The target is a dihydrodipicolinate synthase family protein from an unclassified Gemmatimonadota bacterium.

Target sequence: MVRCPRRHRVQECSGADGLIPSLEWSLIPAVPVPFRGSTIDIGAQRGYAAWMARQPIAGVAVWAHTGRGPHLSEDQRRVVLEEWRAALPGKAIVAGANGPTLARDAKRSGADALLAFPRRDNPVVYHAELSEQLPVIAFYLYEAAGGVSYDDATLHAILALPGVIGIKVATLDSVMTFQRIATAMREHPDKLLITGEDRFLGYSLLMGARAALIGMGSALTDLQAQLLSAKANGDDRAFSRLSAQVDAFSQATFTEPIEGYVRRMLWALAADGVIPDDACDDPWGPALPASERETVRRAVREARR

The site is mostly helical. A hydrophobic patch, including Val175, Phe200, Tyr203, Leu206, Met207 and Phe239, lies alongside the charged Arg186, Lys231, Asp236, Arg237 and Asp247.

The starting design is a 64-residue minibinder: MTKDEKIDKAVDALENYDFNAPIFDILVEIFEERDPEFVKKYKASGDRGYSQHQLIIKFAELED

It meets the target through helix 1, helix 4 and nearby loops. All structures and binding effects described here are computed, and none has been measured.

## Mutant 1: L14R and Y50E

L14R in helix 1 and Y50E in helix 4 are together expected to hurt badly. In the parent, here the starting design, Leu14 rests on the target's Leu206, while Tyr50 lies against target Val175, Phe200 and Tyr203 and makes a backbone hydrogen bond to Tyr203. The mutant cannot be placed reliably. Charged side chains probably suit this hydrophobic surface poorly, though the two effects cannot be separated.

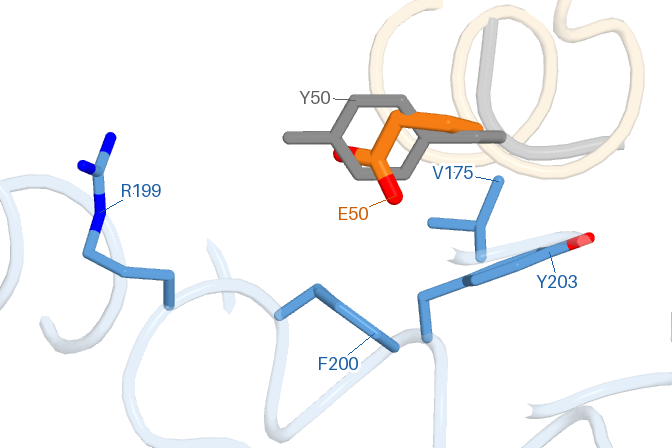
Y50E laid onto the parent's pose, with the old side chain gray, the new one orange, and target Val175, Arg199, Phe200 and Tyr203 blue. In every panel, a dashed line is a polar contact in that particular model; the text counts only contacts that most of the models share.

## Mutant 2: E15Y and Y17H

With E15Y in helix 1 and Y17H in the following loop, the design is much less likely to bind, by the model. Tyr15 still touches target Leu206 and Lys231, but trades glutamate's salt bridge to Lys231 for a hydrogen bond to Arg210. His17 keeps tyrosine's contacts with target Met207 and adds a hydrogen bond to Arg186. Elsewhere, binder Tyr50 leaves target Phe200. The new hydrogen bonds apparently fail to repay these losses.

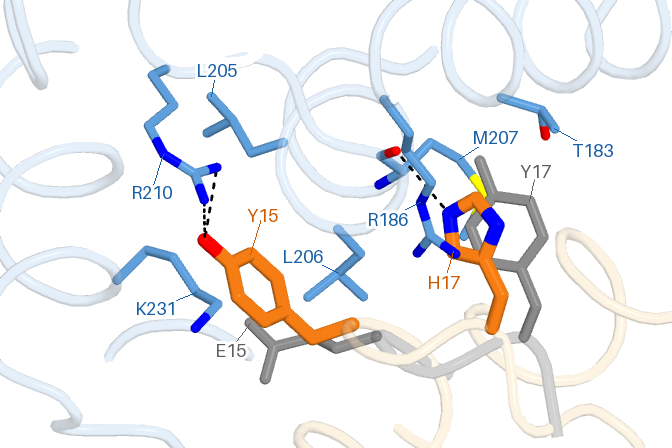
E15Y and Y17H beside target Arg186, Leu206, Met207, Arg210 and Lys231.

## Mutant 3: Y17R

Y17R alone is expected to hurt greatly. The parent's Tyr17 leans on target Met207 and hydrogen-bonds to its backbone, whereas the mutant yields no trustworthy complex. Losing the ring may cost that fit, and arginine's charge may be unwelcome near target Arg186 and Arg210.

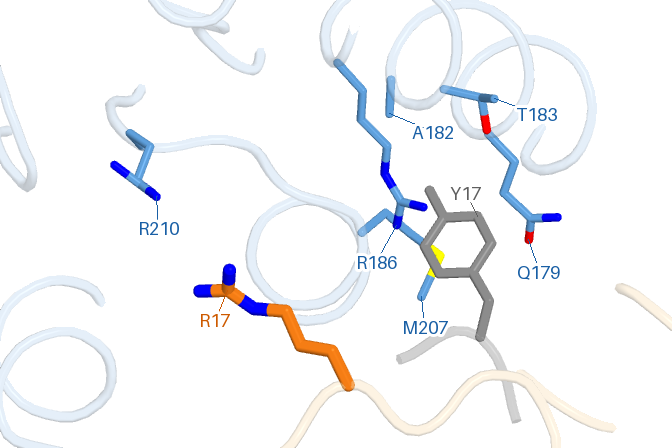
Y17R overlaid on the parent's pose, near target Arg186, Met207 and Arg210.

## Mutant 4: L14E and Y17E

The model rates the L14E and Y17E mutant far less likely to bind. It loses the side chains that cover target Leu206 and Met207, and its position is uncertain. Since mutants with either charge at binder positions 14 and 17 fare badly, lost hydrophobic packing is a plausible common cause.

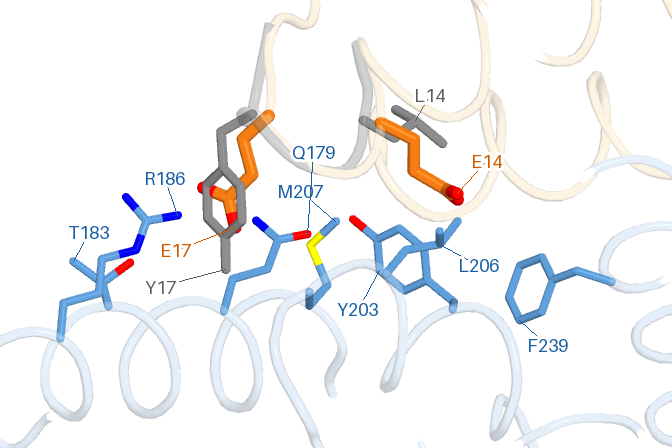
L14E and Y17E on the parent's pose, with target Arg186, Tyr203, Leu206 and Met207.

## Mutant 5: F19H

F19H, in the loop after helix 1, is expected to hurt. Phe19 only grazes target Gln179, and histidine makes no lasting contact. Binder Asp4, Ala60 and Glu61 gain packing, but Asp8 and Glu15 lose some, and Tyr17 loses its hydrogen bond to target Met207. Phenylalanine may therefore work indirectly, by holding the loop in shape.

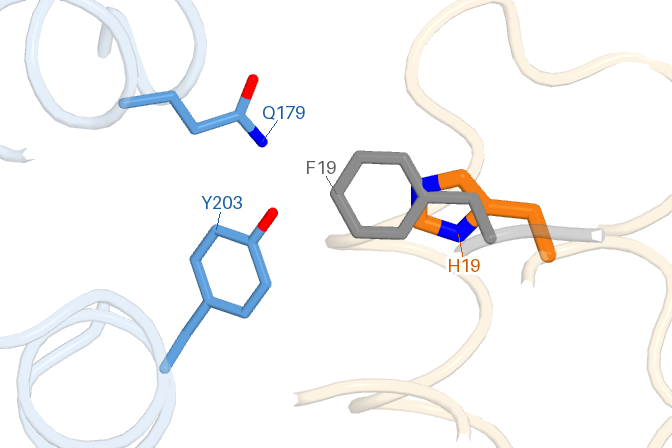
F19H near target Gln179 and Tyr203.

## Mutant 6: F19L and I57L

Pairing F19L with I57L in helix 4 makes binding much less likely, by the model. The parent's Ile57 sits against target Ser243 and Ala244, while Phe19 is peripheral. No dependable arrangement emerges for the mutant. Both mutations retain hydrophobic character, which suggests that shape matters at one or both positions.

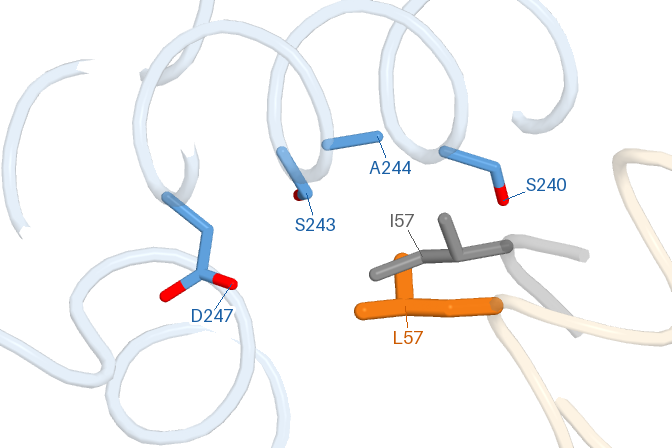
I57L with target Ser240, Ser243, Ala244 and Asp247.

## Mutant 7: V11H

In helix 1, V11H is expected to hurt severely. Val11 lies against target Asp236, and with histidine there the model cannot settle on a binding mode. A larger, polar ring may fit poorly in the space near target Leu206.

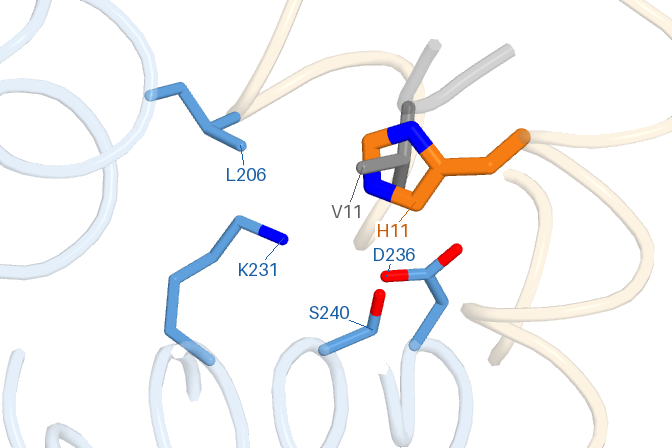
V11H superimposed on the parent's pose, among target Leu206, Lys231, Asp236 and Ser240.

## Mutant 8: V11I and H53Y

V11I and H53Y together are expected to help, and this mutant becomes the parent. Ile11 keeps valine's contact with target Asp236 and reaches Leu206 and Phe239. In helix 4, Tyr53 retains histidine's packing against target Gly202, Tyr203 and Leu206, extends to Ser243, and hydrogen-bonds to Asp247. Binder Glu61 also picks up target Ala244. Both larger side chains seem to fill the site better, but neither can be credited alone.

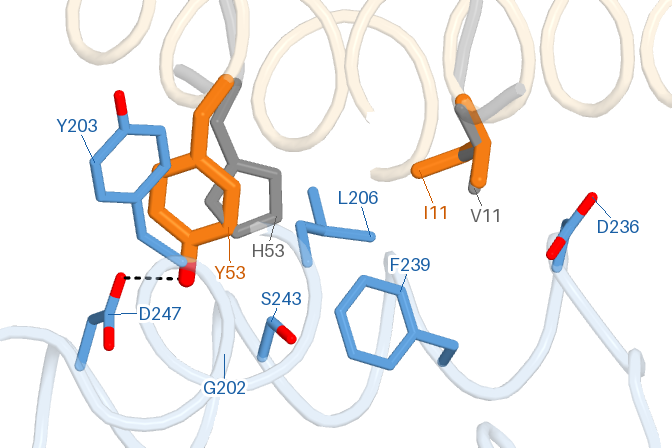
V11I and H53Y with target Tyr203, Leu206, Asp236, Phe239 and Asp247.

## Mutant 9: I56R

By the model, I56R in helix 4 leaves the design far less likely to bind than its new parent. Ile56 merely brushes target Ser240, yet the mutant has no reliable placement. The contacts do not explain this result, although isoleucine might support the binder's own fold.

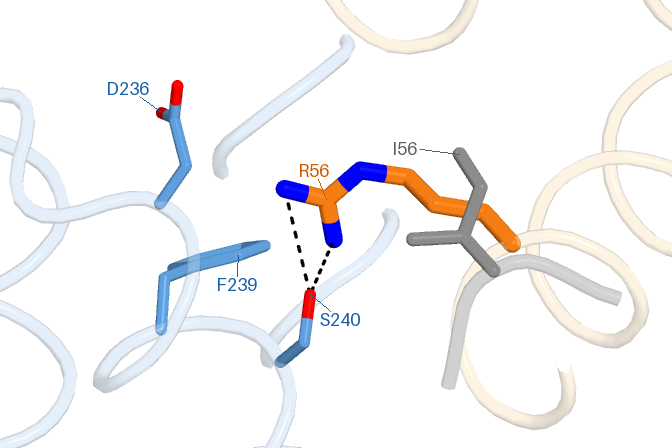
I56R near target Asp236, Phe239 and Ser240.

## Mutant 10: E15M and E61S

E15M with E61S in helix 4 is expected to make little difference, so the parent stays. Met15 preserves the packing against target Leu206 and Lys231 without the salt bridge, and Ser61 scarcely reaches target Ala244, which Glu61 contacted. Binder Leu14 and Tyr17 lose packing, while Tyr17 gains a hydrogen bond to target Arg186 and binder Asp4 settles against target Arg237. These shifts may cancel, and the salt bridge at position 15 appears dispensable here.

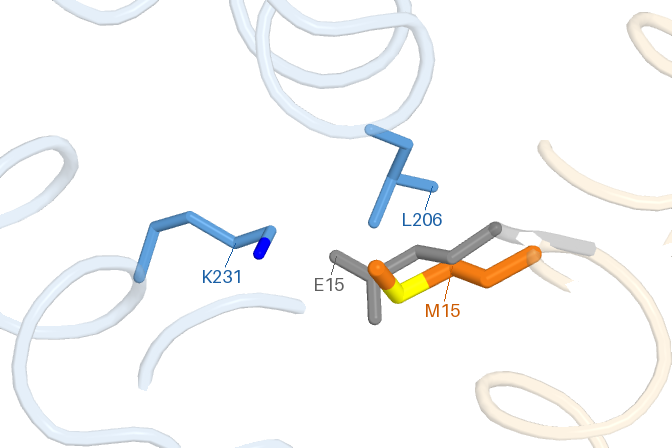
E15M beside target Leu206 and Lys231.

## Mutant 11: D8K

The helix 1 mutation D8K makes binding more likely, by the model, and is carried forward. Asp8 pressed against target Asp236, putting two negative charges together, whereas Lys8 hardly touches it. Binder Tyr53 also gains contact with target Phe239. With no new salt bridge, relief of repulsion is the likeliest explanation.

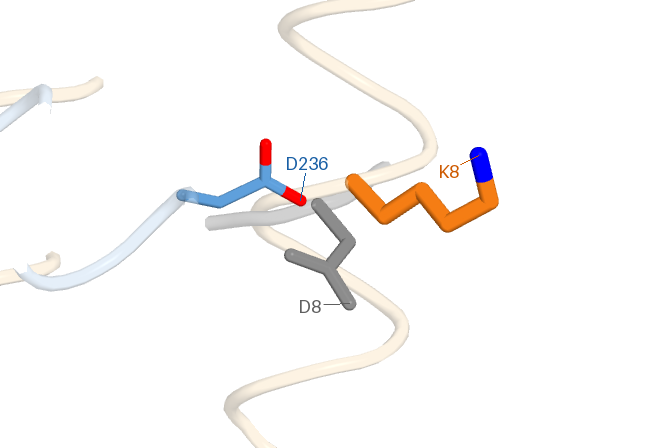
D8K next to target Asp236.

## Mutant 12: I11K

I11K is expected to do substantial harm. In the parent, Ile11 nestles against target Asp236 and Phe239, but the lysine mutant cannot be positioned with confidence. Taken with the histidine result, this suggests that position 11 needs a branched hydrophobic side chain, despite the acid beside it.

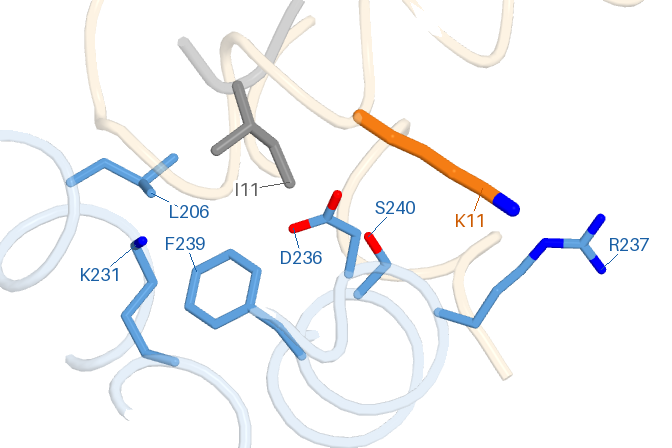
I11K laid onto the parent's pose, with target Leu206, Lys231, Asp236 and Phe239.

## Mutant 13: K8R and G49F

Combining K8R with G49F in helix 4 is expected to hurt. Unlike lysine, Arg8 forms a salt bridge with target Asp236. Phe49 meets target Gln179 and Tyr203, where glycine only skimmed Tyr203. However, binder Leu14 loses target Leu206, binder Tyr53 loses target Phe239, and binder Tyr50 loses its backbone hydrogen bond. The added bulk may push the binder off contacts worth more than those it creates.

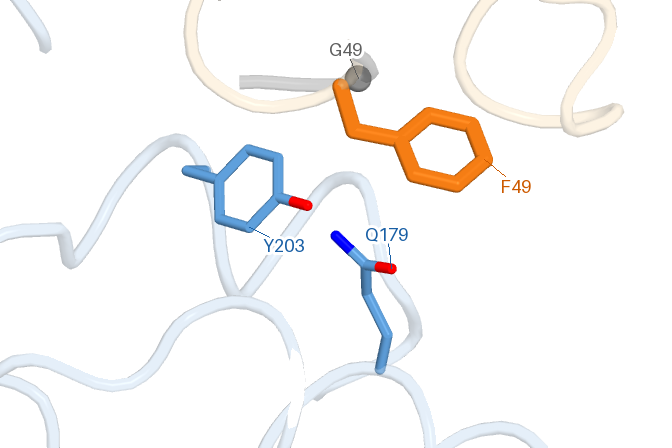
G49F beside target Gln179 and Tyr203.

## Mutant 14: K3D and Y53H

With K3D in helix 1 and the reversion Y53H, the model finds binding much less likely. The parent's Lys3 touches target Arg237 despite their like charges, and its Tyr53 spans target Gly202, Tyr203, Phe239 and Ser243 while hydrogen-bonding to Asp247. The mutant gives no credible complex. Losing tyrosine's reach may contribute, but the starting design docks with His53, so K3D may share the blame despite its appealing charge.

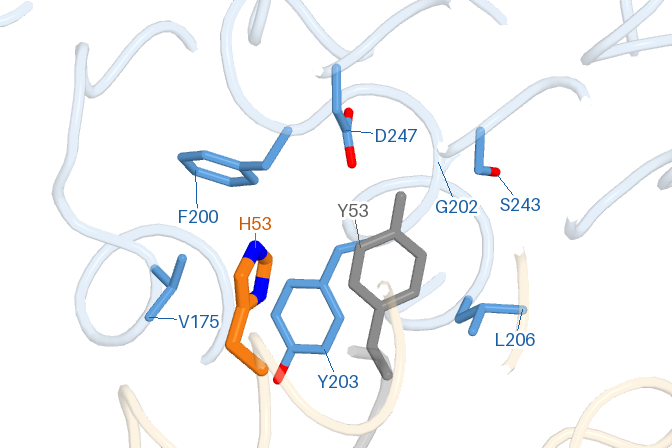
Y53H overlaid on the parent's pose, near target Gly202, Tyr203, Leu206, Ser243 and Asp247.

## The final design

The best design is mutant 11, which carries D8K, V11I and H53Y. By the model, it is far more likely to bind than the starting design, and its interface is confidently predicted.

Final sequence: MTKDEKIKKAIDALENYDFNAPIFDILVEIFEERDPEFVKKYKASGDRGYSQYQLIIKFAELED

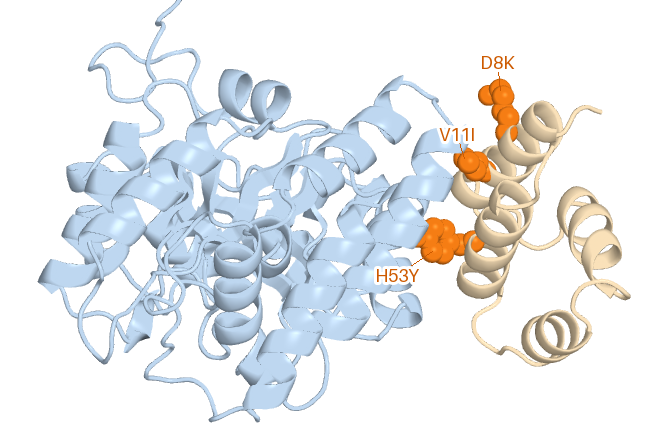
The final complex, with the target pale blue, the binder pale orange, and the D8K, V11I and H53Y side chains as orange spheres.

## What the target wants

The predictions favor a hydrophobic center. On binder helix 1, that means isoleucine at 11 against target Phe239 and leucine at 14 against target Leu206. Helix 4 supplies Tyr50 over target Val175, Phe200 and Tyr203, a tyrosine at 53 that reaches target Asp247, and Ile57 against target Ser243 and Ala244. In the loop, binder Tyr17 offers both packing and a hydrogen bond to target Met207. The evidence for positions 14, 50, 53 and 57 comes only from paired mutations.

At the edge, the predictions favor lysine over aspartate at binder position 8, beside target Asp236. Binder Asp4 and Asp64 keep salt bridges to target Arg237, though neither is tested, and position 15 appears to accept glutamate or methionine.

The predictions argue against charge in the hydrophobic center and against bulk that adds contacts at the expense of existing ones. They also favor keeping binder Phe19 and Ile56, which seem to matter despite making little contact with the target.